User: Which surface of the target, a DUF3126 domain-containing protein from Alphaproteobacteria, does this antibody Fv cover?
Target sequence: MTRSEIARVQEYLRITFANPRIVVKPPKKQGQPVEVYCADEFIGVLHRDEDEGEVSYDLHMSILDLDLPPDPSDARGL
Starting Fv: VH: EVQLVESGGGLVQPGGSLRLSCAASGYSFEDFTTHWVRQAPGKGLEWVARVLVEIDSKSYNQKFKGRFTLSVDNSKNTAYLQMNSLRAEDTAVYYCARTPLDWWGQGTLVTVSS VL: DIQMTQSPSSLSASVGDRVTITCRSSQSLVRVLGLNDLHWYQQKPGKAPKLLIYTANNLESGVPSRFSGSGSGTDFTLTISSLQPEDFATYFCSQLDVTSATFGQGTKVEIK

Modelled complex:
């Protein structure tokens, strides 16, 4: 992603979520992932996608099972 | 700790020009869009223009027909609104604000009168 | 261009009254994520607007719980459940997109 694309995606996310603490960080080295943070907390990575000349940007967020509320059927504590 | 401070307002004759300043502090000015919004006395809010500073992406309210021009000075964390060919109806308090319009300056008054 | 119309233009009410202000947009304000691009501001004389409610129904930090927002699509409502003397102000609805912003004409709330 170019510097211009990063800035434009950041503006879009800040407006869409009404949240100025969303930050899209450029990679330190070319080829490294573009990372997204909110209030200094990592929330995901961006991937530029192009299909038939149409450009889109995918935000991939990993949600860890440890961060979810307990499953009432969870047998691990039994 | 976020601050936006407008300056450069004053009395000007019709047809005159004025440059407003919006000085930013407490955040990364380059990483945000800066907006100008005006309010005529006793009237509502009217969006004027915005600049996404890092990439110099600008948009203007077409009502002003190119009379108003944005510029920025990143070394001073300052956005400018150059207003030309001023008319009496341009009399207003001019605010600057950042995206997503969650933080506003206190405004600067522009009076266009003979 | 999106046009936003508030109703009423002004009102007078007593301390303790329930106050309702409406905002109607010329276009649906629903974004791709189901959030409504509709925000409410309070402005007191000689002061800058202060954000009260963002995305139709989310209360900004530090805003009293007597303020609430509702609605979706084109019709939105700001409610003050028990009007207080400090709520004397003008209220604006707004929308913001990546290129511009639009504001309602405002509703002036006067305390009897």
């Amino acid at each position: 992603m170019t510097r211009s694309e990063i800035a434009r995606v950041q503006e879009y996310l800040r407006i869409t979520f009404a949240n100025p603490r969303i930050v899209v960080k450029p990679p330190k080295k070319q080829g490294q992932p573009v990372e997204v943070y909110c209030a200094d907390e990592f929330i995901g990575v961006l991937h530029r996608d192009e299909d038939e000349g149409e450009v889109s940007y995918d935000l991939h967020m990993s949600i860890l099972d440890l961060d979810l509320p307990p499953d009432p059927s969870d047998a691990r504590g039994l | 700790e976020v601050q936006l401070v407008e300056s450069g307002g004053g009395l000007v004759q019709p047809g005159g020009s004025l440059r407003l300043s919006c000085a930013a502090s407490g955040y990364s000015f380059e990483d945000f869009t800066t907006h100008w919004v005006r309010q005529a006395p006793g009237k509502g809010l009217e969006w004027v223009a915005r600049v996404l500073v890092e990439i110099d992406s600008k948009s203007y309210n077409q009502k002003f027909k190119g009379r108003f021009t944005l510029s920025v000075d990143n070394s001073k964390n300052t956005a400018y609104l150059q207003m030309n060919s001023l008319r009496a109806e341009d009399t207003a308090v001019y605010y600057c604000a950042r995206t997503p319009l969650d933080w506003w300056g206190q405004g600067t008054l522009v009076t266009v009168s003979s | 261009d999106i046009q936003m119309t508030q109703s009423p233009s002004s009102l007078s009410a007593s301390v303790g009254d329930r106050v309702t202000i409406t905002c109607r947009s010329s276009q649906s304000l629903v974004r791709v994520l189901g959030l409504n691009d509709l925000h409410w501001y309070q402005q007191k004389p000689g002061k800058a607007p202060k954000l009260l409610i963002y995305t139709a129904n989310n209360l900004e930090s530090g805003v009293p719980s007597r303020f609430s927002g509702s609605g979706s699509g084109t019709d939105f409502t700001l409610t003050i459940s028990s009007l207080q003397p400090e709520d004397f102000a003008t209220y604006f609805c707004s929308q913001l997109d990546v290129t511009s912003a639009t504001f309602g004409q405002g509703t002036k709330v006067e305390i009897k």

Reply: It covers the target's first helix, from R3 to F17, and the following loop, A18 to P20. The heavy chain (HC) meets charged residues such as R3, E11 and R14, while the light chain (LC) lies against the helix's more hydrophobic end. Numbering is sequential along each chain. Every structure and binding effect here comes from computation, with no measurement behind it.

User: What does HC F32V + LC R31W + LC L96E do?

Reply: It gives a predicted loss. Originally, HC F32 rests against target R14 and P20, LC R31 against T16, and LC L96 against I15. The variant has no reliable pose, so its contacts are unknown. Shrinking the aromatic side chain or placing a charge beside hydrophobic I15 could each be costly.

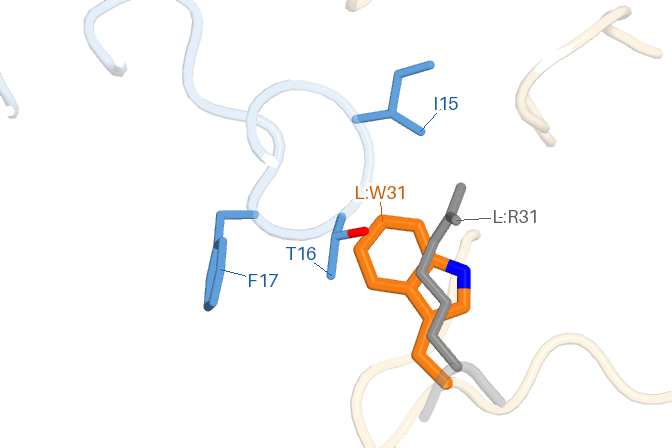
LC R31W, overlaid on the earlier pose, is shown near target I15, T16 and F17, with the old side chain gray, the new one orange and target residues blue. In every panel, a dashed line is a polar contact in that particular model; the text follows the consensus of the predictions, so the two can differ.

User: And HC L52V + LC Y54R?

Reply: This pair is inferior by the score and cannot be placed confidently. In the starting design, HC L52 lies on target A7 and R8, and framework residue LC Y54 on A18. Valine may be too short to reach the helix, but its effect is inseparable from the arginine's.

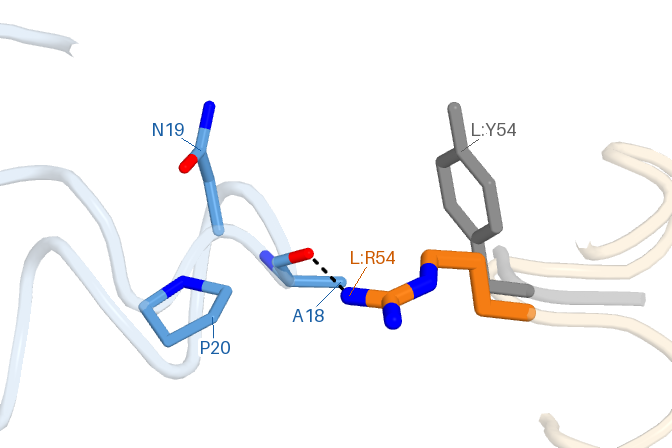
LC Y54R is shown with target A18, N19 and P20.

User: How does HC F32I + HC T99V + LC D97L fare?

Reply: The result is a predicted loss, without a dependable pose. HC T99 normally hydrogen-bonds to target E11, and valine has a similar shape but lacks the hydroxyl. The variant also removes the HC F32 ring from R14 and P20 and replaces LC D97, which only grazes I15.

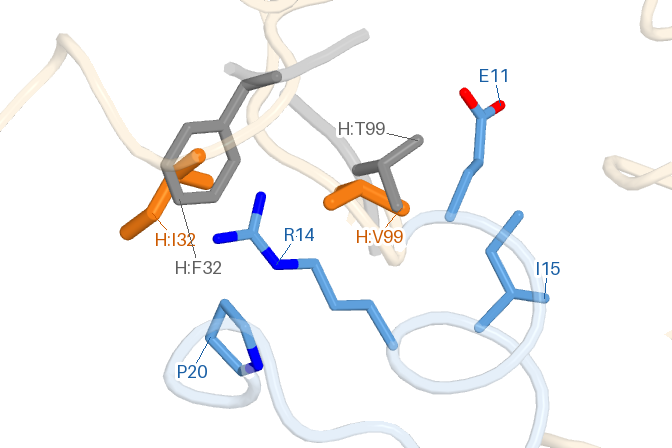
HC T99V and HC F32I appear with target E11, R14, I15 and P20.

User: What about LC V32I alone?

Reply: It is about level by the score. In CDR-L1, valine brushes target Y12, and the slightly larger isoleucine brushes both Y12 and T16. Such glancing contact apparently adds little, and the starting design remains the current lead.

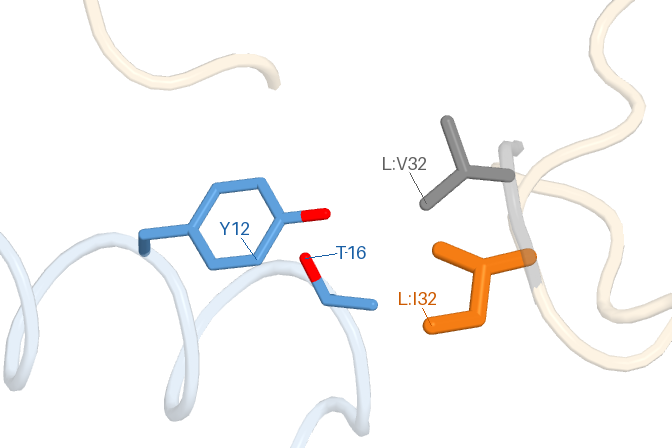
LC V32I is drawn beside target Y12 and T16.

User: What happens with HC D31R + LC V32I + LC S100G?

Reply: This is a predicted gain, and it becomes the current lead. HC residue 31, in CDR-H1, keeps its backbone hydrogen bonds to target Q10 and R14. The long arginine side chain adds bonds to Q10 and the backbone of V24, in a neighboring strand. LC I32 now settles against T16, while LC residue 100 has no stable contact in either form. Arginine is a plausible contributor, though no variant isolates it.

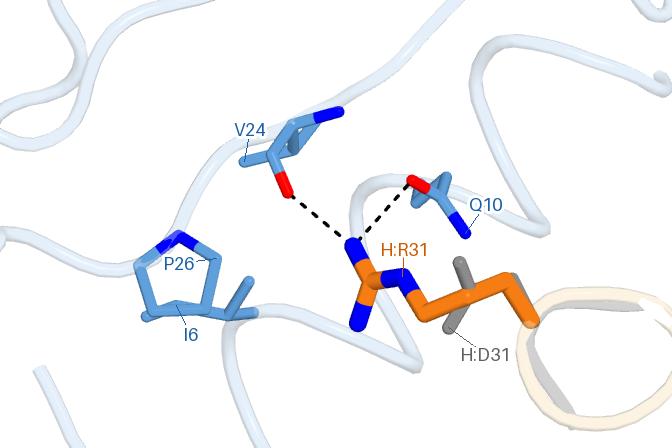
HC D31R is shown with target I6, Q10, V24 and P26.

User: Where does HC F32M + HC T99P land?

Reply: It is far inferior by the score, with no trustworthy pose. Proline cannot supply the hydroxyl that HC T99 offers target E11, and it may distort CDR-H3. Methionine replaces the flat ring against R14 and P20 with a flexible chain. Either could contribute.

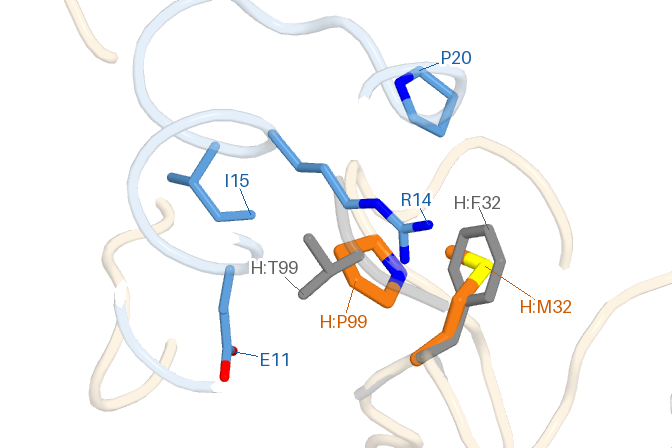
HC T99P and HC F32M are drawn with target E11, R14, I15 and P20.

User: What does LC Y54K do by itself?

Reply: It brings a predicted gain and joins the current lead. Lysine lies against target A18, as tyrosine does. Elsewhere, HC E54 picks up packing against R3, and LC I32 against F17. A slimmer side chain may let the Fv seat better, although the local contact does not explain the gain. The earlier loss with arginine here involves HC L52V too, so it is no clean comparison.

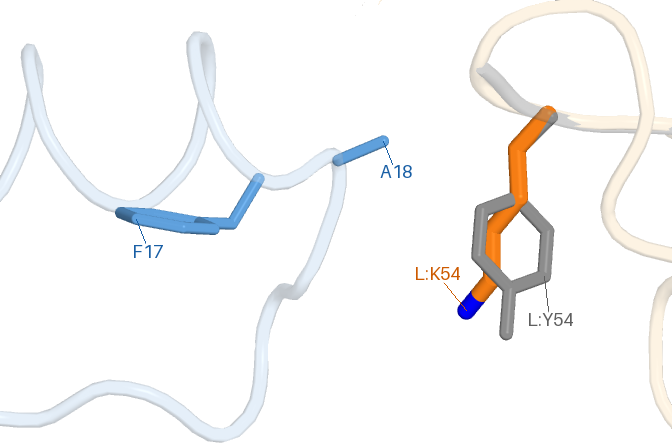
LC Y54K appears beside target F17 and A18.

User: How about HC R31L + HC F32M + LC V98L?

Reply: The predicted loss is large. HC L31 retains the backbone bonds but cannot make arginine's side-chain bonds to target Q10 and V24. HC M32 only skims R14 and P20, and HC D102 loses P20. LC L98 adds I15 to valine's contact with Y12, and LC K54 bonds to the A18 backbone, but these apparently cannot offset the weakened CDR-H1 contacts.

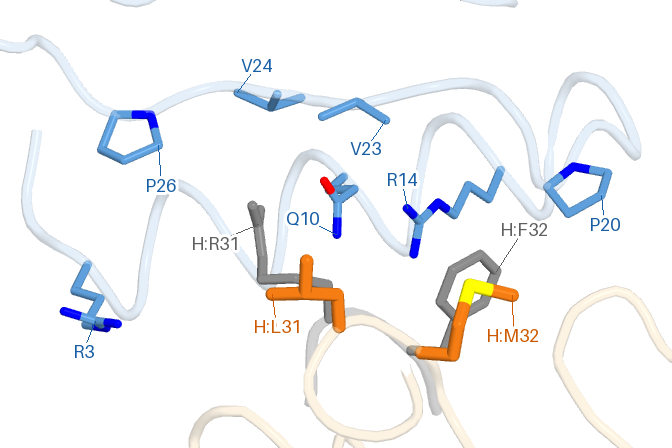
HC R31L and HC F32M are shown with target R3, Q10, R14, P20, V23, V24 and P26.

User: And LC L33Y + LC L35S?

Reply: That variant is inferior by the score. Both leucines sit against target F17, whereas tyrosine merely brushes Y12 and serine T16. LC I32 also loses T16 and F17, and HC E54 its packing against R3, although LC R31 picks up T16. The likely cost is dismantling the hydrophobic cluster around F17.

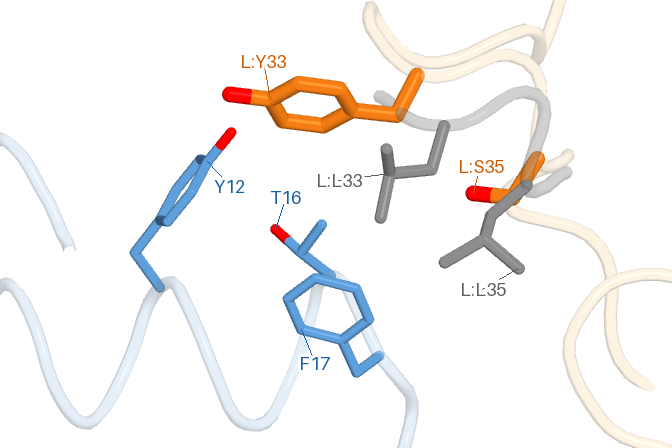
LC L33Y and LC L35S are drawn with target Y12, T16 and F17.

User: What comes of HC L52M + LC V98T?

Reply: A predicted gain follows, and both substitutions enter the current lead. In CDR-H2, methionine keeps leucine's contacts with target A7 and R8 and extends to E11, a reach that suits its unbranched chain. LC T98 trades valine's packing against Y12 for light touches on Y12 and I15. The pair does not reveal which substitution helps.

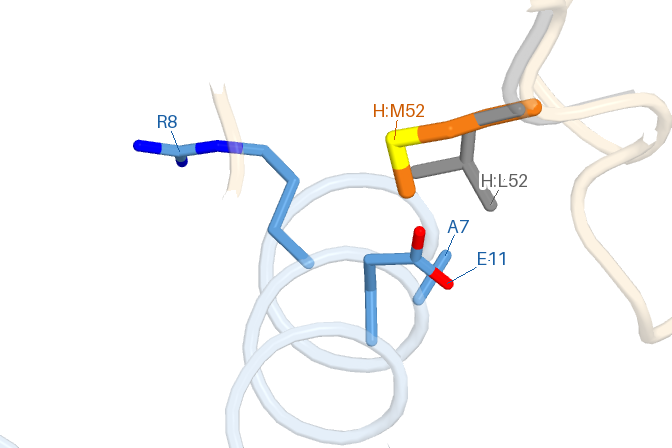
HC L52M is shown with target A7, R8 and E11.

User: What of HC T99Y + HC P100N + LC D97G?

Reply: By the score it is far inferior, and its pose is unresolved. In the current lead, HC T99 bonds to target E11, HC P100 fits against A18, N19 and P20, and LC D97 grazes I15. Tyrosine may be too bulky there, while losing proline and adding glycine could loosen both CDR3 loops.

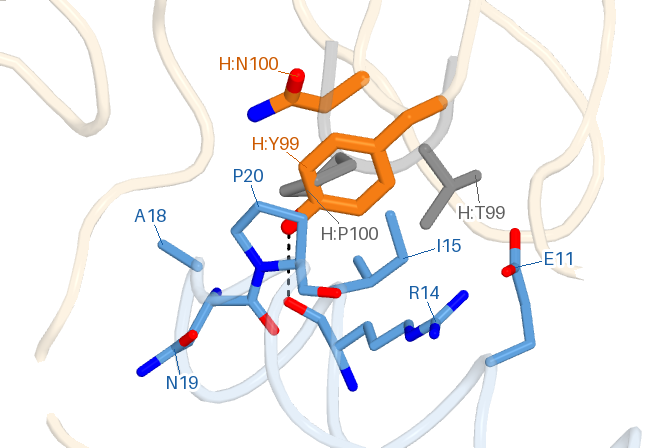
HC T99Y and HC P100N appear with target E11, R14, I15, A18, N19 and P20.

User: How does HC R31Y + HC T33R + LC I32F compare?

Reply: It shows a large predicted loss and no convincing pose. The replaced residues include HC R31, bonded to target Q10, R14 and V24, and LC I32, resting on T16 and F17. HC T33 bonds to E11 at close range, so arginine may not fit despite its complementary charge.

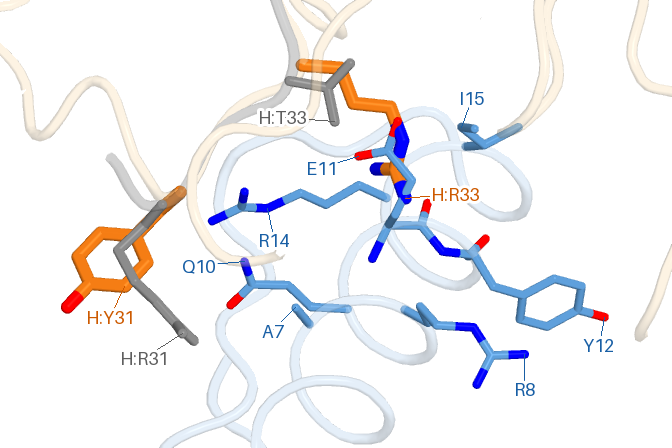
HC R31Y and HC T33R, overlaid on the earlier pose, are shown with target A7, R8, Q10, E11, Y12, R14 and I15.

User: And HC F32Y + HC I55T + LC I32L?

Reply: Together they produce a predicted loss. HC Y32 preserves the ring's contacts with target R14 and P20 and adds a hydrogen bond to the P20 backbone, while LC K54 gains one to the A18 backbone. However, HC T55 keeps only S4 of isoleucine's S4, A7 and R8, and LC L32 keeps T16 but loses F17. The lost packing seems to outweigh the new bonds.

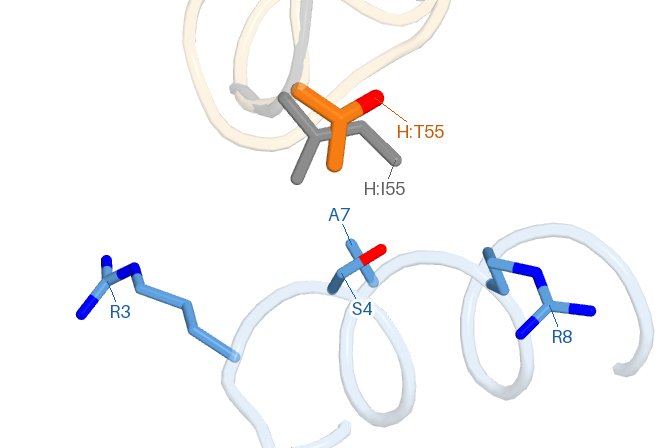
HC I55T is drawn with target R3, S4, A7 and R8.

User: What does HC I55P + LC T55D + LC D97V give?

Reply: This combination is far inferior by the score and has no reliable placement. Proline could reshape CDR-H2 where HC I55 covers target S4, A7 and R8. LC T55 lightly touches T16, F17 and A18, a largely nonpolar patch that may disfavor aspartate. LC D97 only skims I15, so its part is unclear.

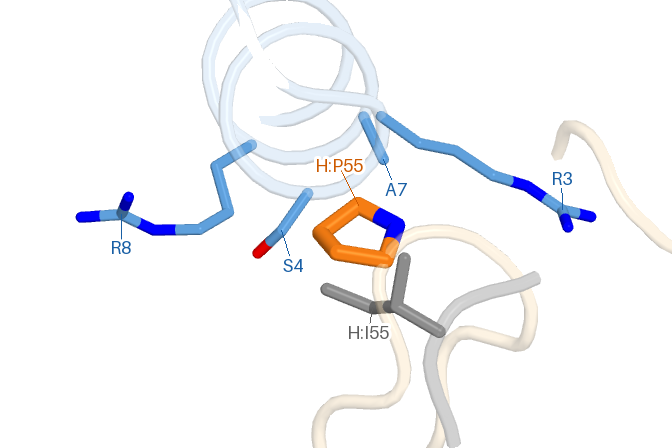
HC I55P, overlaid on the earlier pose, appears with target R3, S4, A7 and R8.

User: How about HC M52L + HC P100V + LC K54Y?

Reply: Here the predicted loss is large. HC L52 holds only target R8, giving up A7 and E11. HC V100 contacts R14 and A18 in place of proline's A18, N19 and P20, and LC Y54 stays on A18. HC T33 loses packing against E11 and HC I55 against A7, though LC T98 gains I15. Undoing the favorable lysine and loosening the loop contact may both matter.

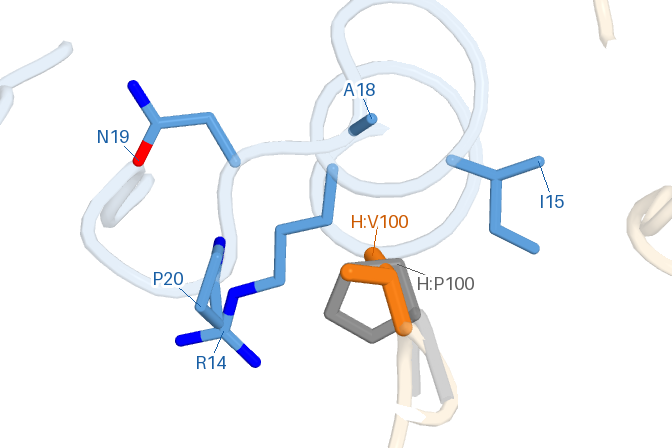
HC P100V is shown with target R14, I15, A18, N19 and P20.

User: And HC M52L + HC S57D?

Reply: The predicted outcome is essentially unchanged, so the current lead stays. Leucine keeps target A7 and R8 but loses E11, and HC residue 57 makes no lasting contact as serine or aspartate. Methionine's extra reach therefore looks dispensable, unless the aspartate compensates indirectly.

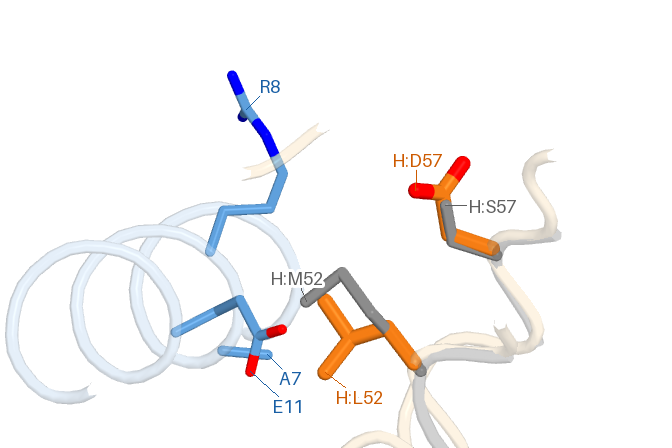
HC M52L and HC S57D are drawn with target A7, R8 and E11.

User: Which design is best overall?

Reply: It carries HC D31R + HC L52M + LC V32I + LC Y54K + LC V98T + LC S100G. It is far superior to the start by the score, with a moderately confident predicted interface.
Final Fv: VH: EVQLVESGGGLVQPGGSLRLSCAASGYSFERFTTHWVRQAPGKGLEWVARVMVEIDSKSYNQKFKGRFTLSVDNSKNTAYLQMNSLRAEDTAVYYCARTPLDWWGQGTLVTVSS VL: DIQMTQSPSSLSASVGDRVTITCRSSQSLVRILGLNDLHWYQQKPGKAPKLLIKTANNLESGVPSRFSGSGSGTDFTLTISSLQPEDFATYFCSQLDTTGATFGQGTKVEIK

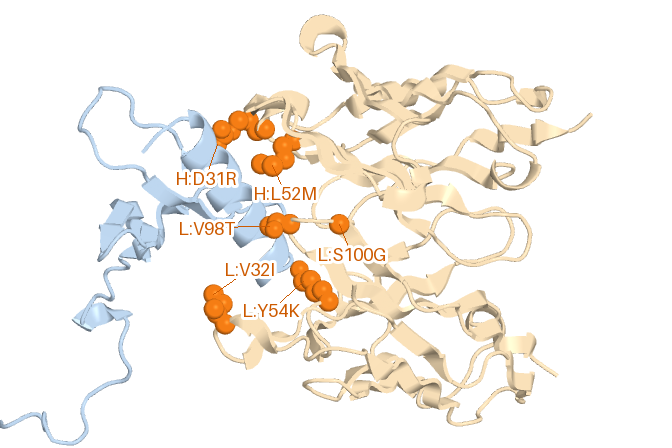
The whole final complex shows the target in pale blue, the binder in pale orange and side chains that differ from the start as orange spheres.

User: What does this target want from a binder?

Reply: The predictions favor polar partners along the helix: acidic HC E30 and E54 for target R3, small hydroxyl-bearing HC T33 and T99 for E11, and a long hydrogen-bond donor, HC R31, for Q10 and the V24 backbone.

They also favor close packing: an aromatic ring at HC 32 against R14 and P20, methionine or leucine at HC 52 and isoleucine at HC 55 over A7 and R8, and HC P100 against the loop. Aliphatic LC I32, L33 and L35 surround F17, LC L96 covers I15, and lysine is preferred to tyrosine at LC 54 beside A18.

They disfavor replacing the threonines facing E11, removing the HC 32 ring or HC P100, and trading hydrophobic packing for polar side chains. Those warnings come from combined substitutions, so the cost of each one remains an inference.